# A nanobody against a bacterial single-stranded DNA-binding protein

The surface this nanobody covers takes in a short helix, parts of neighbouring strands and the loop leading into the C-terminal tail of its target, a single-stranded DNA-binding protein from the Terrabacteria group. Every structure here is a computer model, and every effect on binding is predicted from such models, not measured.

Target sequence: MMNEVVLVGRLTKDPEVVTTENNKKRALITLAVPRKFKNVDGIYETDFIRIVLWNVIALNTKEYCKSGDLLGVKGRIQINSYKDSEENTHYSTDIIAEKITFLTSKKANDVQETIEEEE

Starting nanobody: QVQLVESGGGLVQAGGSLRLSCAASGRLFGILMMGWFRQAPGKERESVAAITWNGRSTHYADSVKGRFTISRDNSKNTVYLQMNSLKPEDTAVYYCAAFRVDLTTGEREVDYWGQGTQVTVSS

Computed backbone of the complex, before any changes:
Amino acid sequence: MMNEVVLVGRLTKDPEVVTTENNKKRALITLAVPRKFKNVDGIYETDFIRIVLWNVIALNTKEYCKSGDLLGVKGRIQINSYKDSEENTHYSTDIIAEKITFLTSKKANDVQETIEEEE
Amino acid sequence: QVQLVESGGGLVQAGGSLRLSCAASGRLFGILMMGWFRQAPGKERESVAAITWNGRSTHYADSVKGRFTISRDNSKNTVYLQMNSLKPEDTAVYYCAAFRVDLTTGEREVDYWGQGTQVTVSS
Repeated sequence: MMNEVVLVGRLTKDPEVVTTENNKKRALITLAVPRKFKNVDGIYETDFIRIVLWNVIALNTKEYCKSGDLLGVKGRIQINSYKDSEENTHYSTDIIAEKITFLTSKKANDVQETIEEEE
Repeated sequence: QVQLVESGGGLVQAGGSLRLSCAASGRLFGILMMGWFRQAPGKERESVAAITWNGRSTHYADSVKGRFTISRDNSKNTVYLQMNSLKPEDTAVYYCAAFRVDLTTGEREVDYWGQGTQVTVSS
């Protein structure tokens, strides 16, 4: 009934769009999503989450977004499988974007945030 | 709260040039484009030119291609419209706009409008 993923993270590099054999446009993007807890060394680790964008979403994200932008993504999990030459089954887990929202560009240090807030 | 303040409008002879400026203040969260619209008397407001927030893409109405150039200056949060080879049909109130783009559909929604600046091109 429900298959939803909601993420907020920073784009790790400029999107690139390829055309598949079926004339569909595809982009693979990666969001950096910091964890809200520290590891044993006192460091907040970051998850690098790959997201598949299709067609119009891929083209728009390439046109409007760049490395460092903070994006919101709503998508779904899609499981795919294939068999290799030895008949072993392999599974992949993809996050397929259904909606992407631009939030802000990379200006997260205190000085830039102060300027953006307009005191 | 975002404010957009236009300047640079006025009266000019056909064939002349004007440069419009739009300074933005405040936080521009969620804004992916800034641009210019215009509205002549008795007509609907129409898009003239737009530039992406990252500065990499520009869009122009067919009626102004080759004559108008949109640009931006990140250090001043300012967008410019250089209008060359002006014609009487360019006479309108020009509005600066900041707007979202729905990345799923490509549809644009204006979040903020400037007050407008009059451009009058005499023959």

Residues are numbered sequentially along each chain, not by an antibody scheme. Both chains have a Leu103 and a Thr104, so ownership matters. Each round makes one or two swaps in the parent, the best design so far, and is judged against it.

## CDR1 and CDR3 on the helix and strand

Round 1 changes leucine 32 to phenylalanine in CDR1, and the modelled interaction gets much weaker. The binder's Leu32 rests against the target's Tyr64 and Phe102, whereas the variant has no reliable bound position. A further ring might seem to suit two aromatic neighbours, but it probably needs more room than they leave.

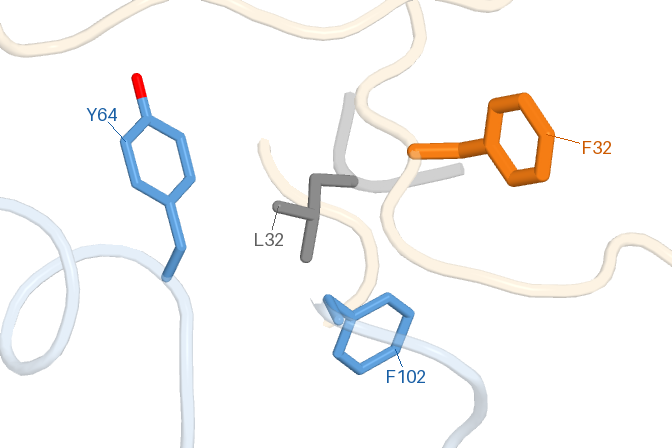
Leucine 32 to phenylalanine, laid onto the parent's pose near target Tyr64 and Phe102, with the old side chain gray, the new one orange and target residues blue. Only one of the repeated predictions is pictured each time, with dashes for its possible hydrogen bonds; the text goes by what most predictions agree on, which may be fewer bonds.

In round 2, aspartate 111 to alanine in CDR3 strengthens the modelled interaction. Neither side chain keeps a lasting contact with the target, and the binder's Ser57 stops resting on target Glu63, so the contacts do not explain the gain. Removing a charge may affect the loop indirectly. Ala111 is carried forward.

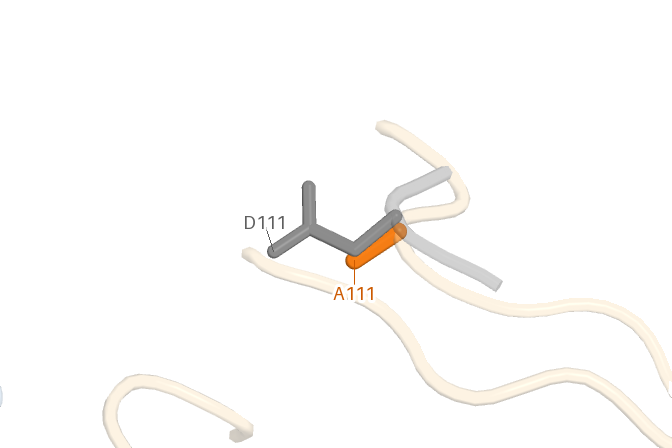
Aspartate 111 to alanine, with no target residue near enough to draw.

Round 3 pairs isoleucine 31 to leucine in CDR1 with glycine 106 to serine in CDR3. The modelled interaction weakens sharply. The original residues only graze the target, Ile31 at Phe102 and Gly106 at Asn60, yet the variant finds no dependable placement. Either could matter for loop shape, and the pair cannot tell us which.

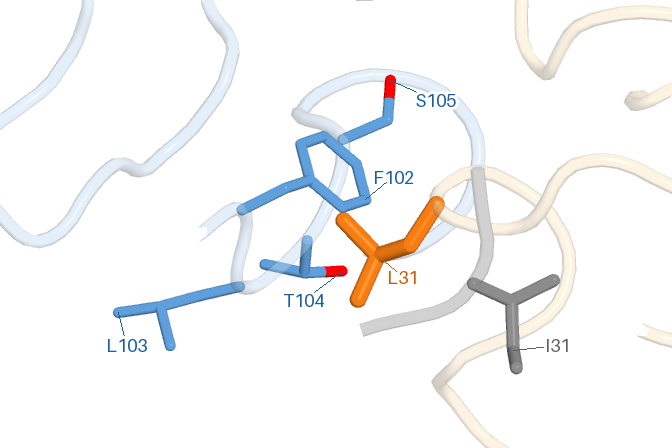
Isoleucine 31 to leucine, laid onto the parent's pose beside target Phe102, Leu103, Thr104 and Ser105.

With glycine 30 to serine and valine 101 to serine, round 4 also gives a far weaker modelled interaction. In the parent, Gly30 of CDR1 hydrogen bonds backbone to backbone with target Leu103, and Val101 of CDR3 lies against target Tyr64. The variant cannot be placed with confidence. A side chain at 30 may hinder the close backbone approach, or a polar serine at 101 may cover the ring poorly.

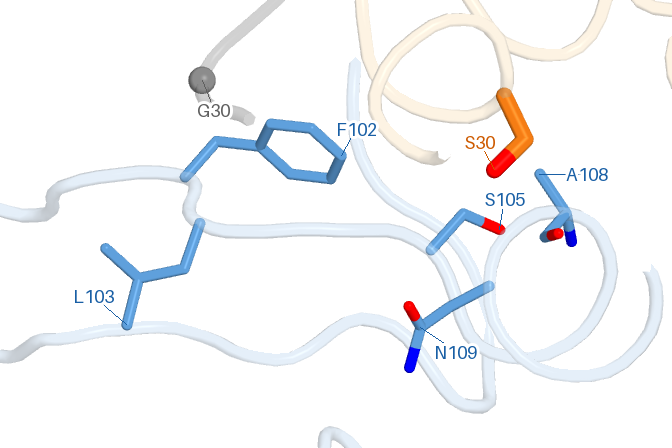
Glycine 30 to serine, laid onto the parent's pose near target Phe102, Leu103 and Ser105.

Round 5 takes the binder's threonine 104 to glutamate, and the modelled interaction falls off steeply. This CDR3 threonine sits against target Ile57, and with glutamate no convincing complex emerges. A longer, charged side chain is plausibly a poor match for that hydrophobic neighbour. The parent remains the round 2 design.

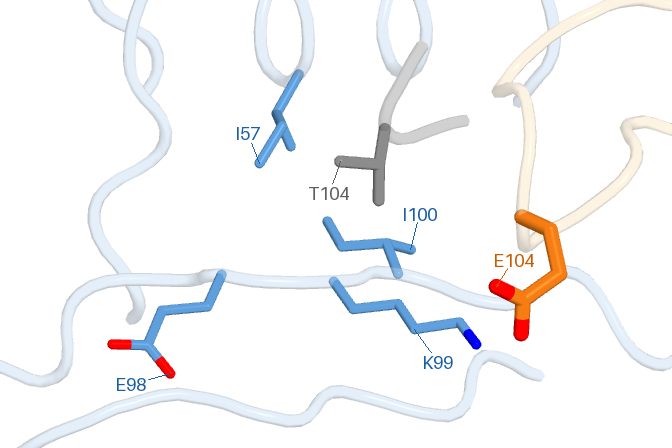
Threonine 104 to glutamate, laid onto the parent's pose among target Ile57, Glu98, Lys99 and Ile100.

## CDR1 and CDR2 between the helix and the tail

Round 6 combines phenylalanine 29 to glutamate in CDR1 with tryptophan 53 to histidine in CDR2, and the modelled interaction gets stronger. Position 29 moves from target Leu103 to Ser105. Where Trp53 hydrogen bonds to target Ser105, His53 nestles against Lys66 and Phe102 and hydrogen bonds to Asp69. The binder's Asn54 also gains contact with target Tyr64 and a hydrogen bond to the Cys65 backbone, while its Arg27 forms a salt bridge with target Asp110. Both swaps enter the parent.

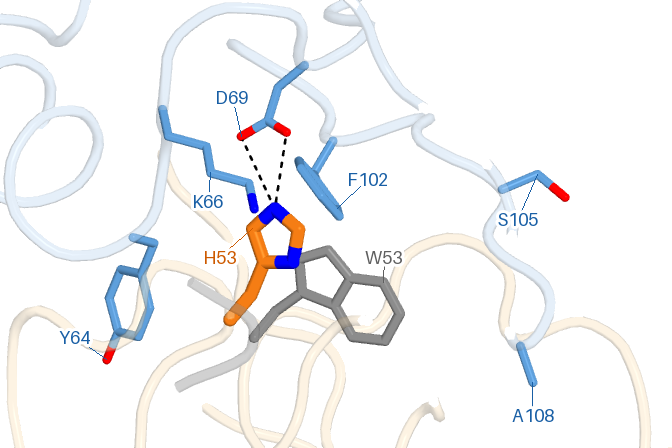
Tryptophan 53 to histidine, with target Tyr64, Lys66, Asp69, Phe102 and Ser105.

Round 7 returns histidine 53 to tryptophan, which weakens the modelled interaction. Tryptophan leans on target Lys106 instead of taking over histidine's contacts, and the gains at the binder's Asn54 and Arg27 disappear. Because Glu29 stays in place, this round shows that histidine itself contributes. Its smaller polar ring probably fits where it can reach target Asp69, and it is retained.

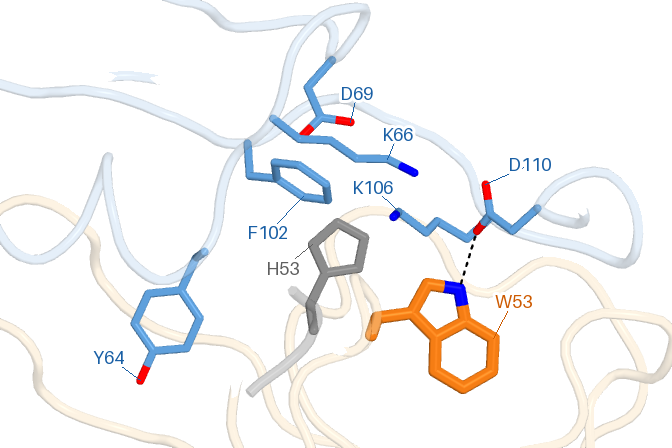
Histidine 53 to tryptophan, with target Lys66, Asp69, Phe102 and Lys106.

Glycine 30 to valine and serine 57 to arginine come together in round 8, where the modelled interaction is much weaker. Arg57 in CDR2 keeps serine's contact with target Glu63 and adds a salt bridge to it, and CDR3 picks up contacts at target Ile100 and Phe102. However, Gly30's backbone hydrogen bond, by now made to target Thr104, is lost, and valine only brushes target Phe102 and Leu103. Crowding at position 30 would fit both this result and round 4, although neither isolates it.

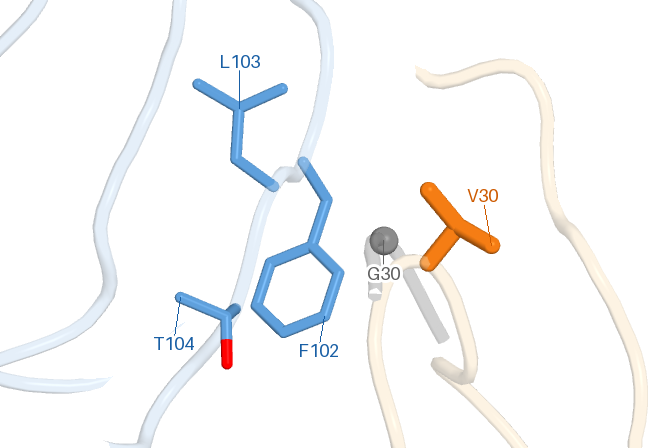
Glycine 30 to valine, beside target Phe102, Leu103 and Thr104.

Round 9 makes two CDR1 swaps, glutamate 29 to tyrosine and leucine 32 to proline, and yields a stronger modelled interaction. Their partners are unchanged: target Ser105 for position 29, and Tyr64 and Phe102 for position 32. In CDR3, the binder's Leu103 trades contact with target Cys65 for Phe102, and its Thr104 reaches target Lys99. Less favourably, the binder loses Arg27's salt bridge and an Asn54 hydrogen bond, and its framework Arg72 approaches the similarly charged target Lys106.

Compact proline may steady the loop without the bulk of the phenylalanine in round 1, but the credit cannot be divided between it and tyrosine. Both are carried forward.

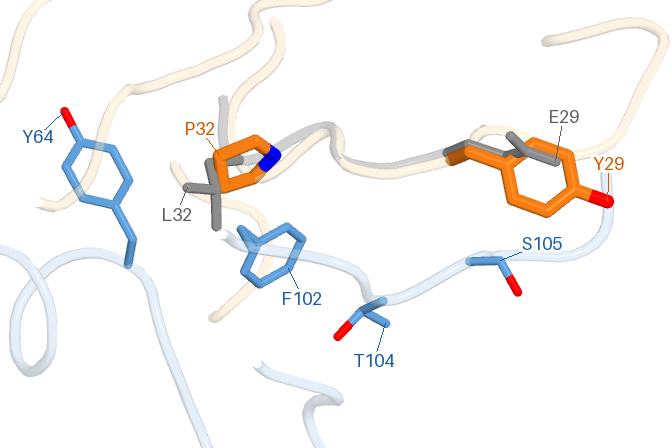
Leucine 32 to proline and glutamate 29 to tyrosine, with target Tyr64, Phe102, Thr104 and Ser105.

## The helix, the strand backbone and the tail

In round 10, threonine 52 to leucine in CDR2 and threonine 104 to valine in CDR3 make the modelled interaction far weaker. Leu52 still meets target Tyr64, and Val104 still meets target Ile57 and Lys99. Valine resembles threonine in shape but lacks its hydroxyl, and the parent's hydrogen bond from this position to the target's Ile100 backbone vanishes. The binder also shifts, and its Arg27 loses contact with target Ser105 and Lys106. Either swap could be responsible.

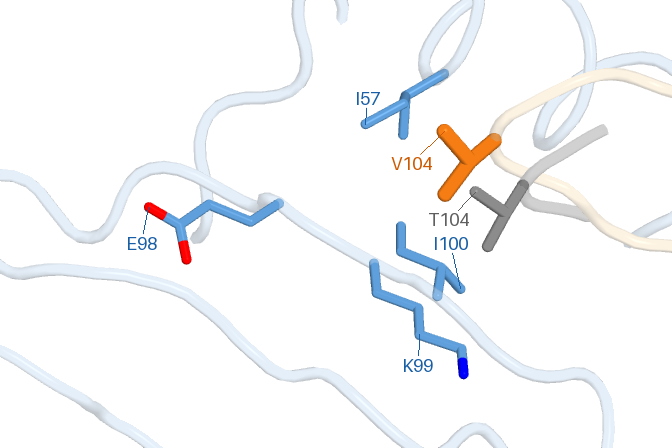
Threonine 104 to valine, among target Ile57, Glu98, Lys99 and Ile100.

Round 11 tries threonine 104 to tyrosine alone, and the modelled interaction again weakens greatly. No trustworthy bound arrangement replaces threonine's contacts with target Ile57, Lys99 and Ile100. Tyrosine has a hydroxyl, but at the far end of a large ring, presumably too distant to serve the same purpose.

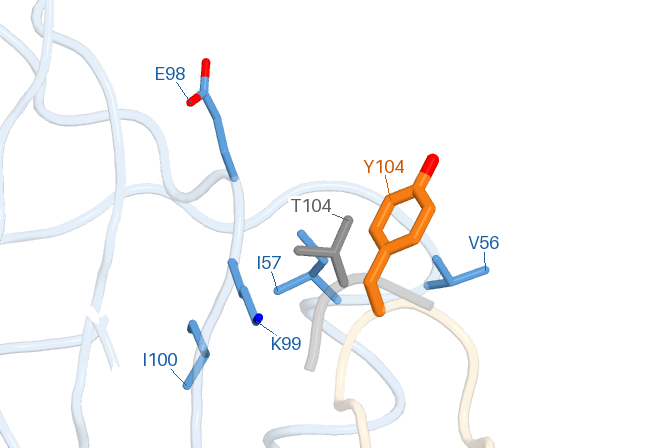
Threonine 104 to tyrosine, with target Val56, Ile57, Glu98, Lys99 and Ile100.

Round 12 introduces arginine 27 to tyrosine in CDR1 and valine 101 to phenylalanine in CDR3. A much weaker modelled interaction follows. Arg27 hydrogen bonds to target Ser105 and lies along Lys106 and Lys107, whereas tyrosine merely skims target Thr104, Asn109 and Glu113. Phe101 keeps target Tyr64 and adds Asn60, but the binder shifts. Its Leu28 and Gly30 lose their backbone bonds to target Lys106 and Thr104, with Gly30 pairing with target Leu103 instead.

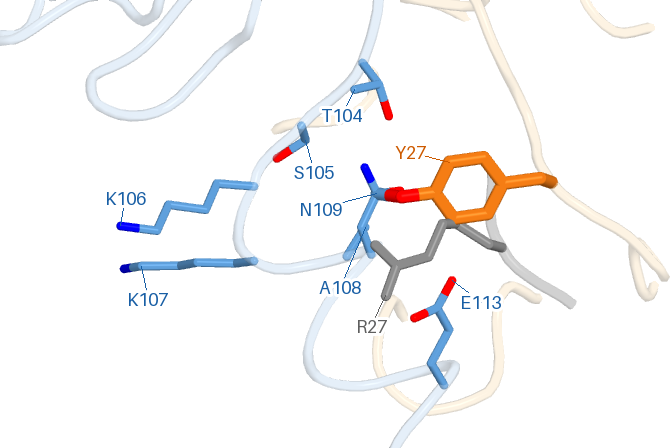
Arginine 27 to tyrosine, beside the target stretch from Thr104 to Asn109 and Glu113.

Arginine 27 to leucine, by itself in round 13, makes the modelled interaction weaker. Leucine holds no persistent contact with the target. The same backbone bonds from the binder's Leu28 and Gly30 are lost, as is Tyr29's contact with target Ser105. Arginine's length and polar tip therefore seem to help hold the tail along CDR1, which may also account for part of the loss in round 12.

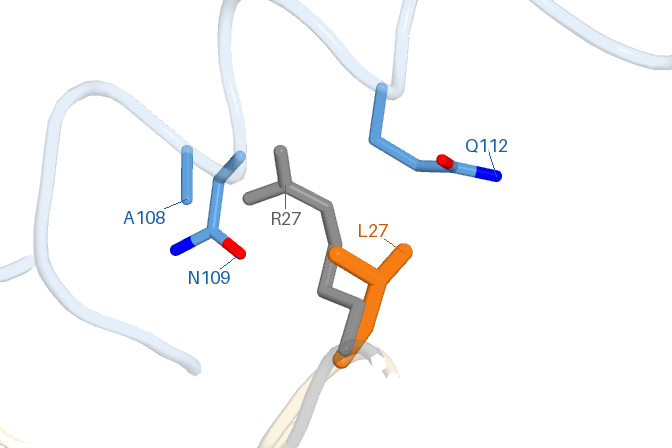
Arginine 27 to leucine, with the parent laid onto the new pose near target Ala108, Asn109 and Gln112.

In round 14, threonine 104 to isoleucine leaves the modelled interaction much weaker. Isoleucine touches target Lys99 but loses Ile57 and the bond to the Ile100 backbone. In CDR2, Asn54 and Ser57 stop resting on target Cys65 and Glu63, respectively. Together with glutamate, valine and tyrosine, this suggests that the site needs both small size and a hydroxyl close to the main chain.

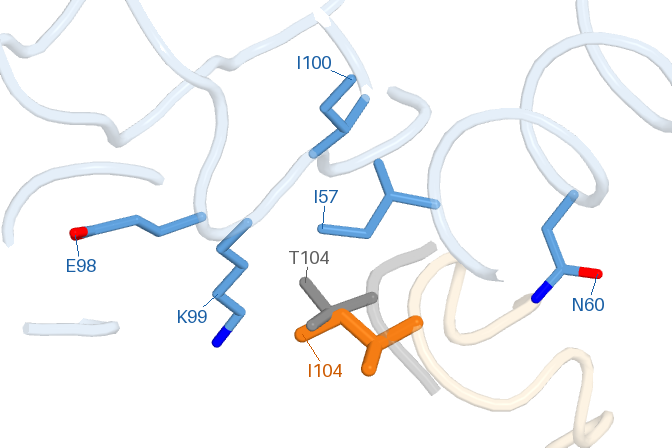
Threonine 104 to isoleucine, with target Ile57, Asn60, Lys99 and Ile100.

Round 15 joins serine 57 to proline in CDR2 with glycine 106 to arginine in CDR3, and the modelled interaction drops markedly. Arg106 reaches much further than glycine, hydrogen bonding to target Asn60 and Tyr64 and forming a salt bridge with Glu63. Proline, however, gives up serine's hydrogen bond and contact with that glutamate. The binder shifts, and its Arg27 and Leu28 lose their hydrogen bonds to the tail. The new polar contacts apparently do not repay these losses, though neither swap can be blamed alone.

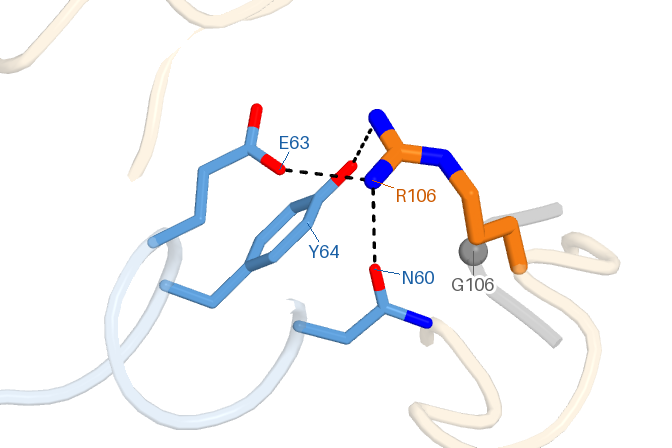
Glycine 106 to arginine, with target Asn60, Glu63 and Tyr64.

## The interface as a whole

The best design is the one from round 9, which differs from the start by Tyr29, Pro32, His53 and Ala111. Its modelled interaction is far stronger than the starting nanobody's, and its interface is predicted with confidence.

Best design: QVQLVESGGGLVQAGGSLRLSCAASGRLYGIPMMGWFRQAPGKERESVAAITHNGRSTHYADSVKGRFTISRDNSKNTVYLQMNSLKPEDTAVYYCAAFRVDLTTGEREVAYWGQGTQVTVSS

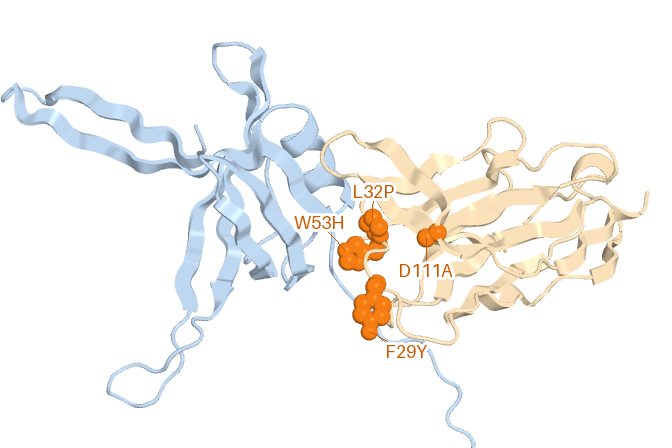
The whole complex, with the target pale blue, the binder pale orange and the side chains that differ from the start as orange spheres.

The predictions favour a binder that surrounds target Tyr64 and Phe102 with modestly sized side chains, here the binder's Pro32, Met33, Thr52, Val101 and Leu103. At the edge of this patch, they prefer histidine to tryptophan at binder position 53, where it reaches target Asp69. The rest of CDR2 adds polar contacts: Asn54 to the target backbone, Arg56 to target Asp14 and Ser57 to target Glu63.

Along the target's tail, the models favour a long, polar arginine at binder position 27 and backbone pairing through Leu28 and Gly30. Keeping that glycine is prudent, although it is only ever replaced alongside another swap. Binder position 104 is best served by threonine, which fits against target Ile57 while bonding to the Ile100 backbone. Away from the contacts, alanine is preferred to aspartate at binder position 111.

The predictions argue against phenylalanine at binder position 32, against larger or hydroxyl-free residues at 104, and against trading the backbone bonds to the tail for a new salt bridge elsewhere.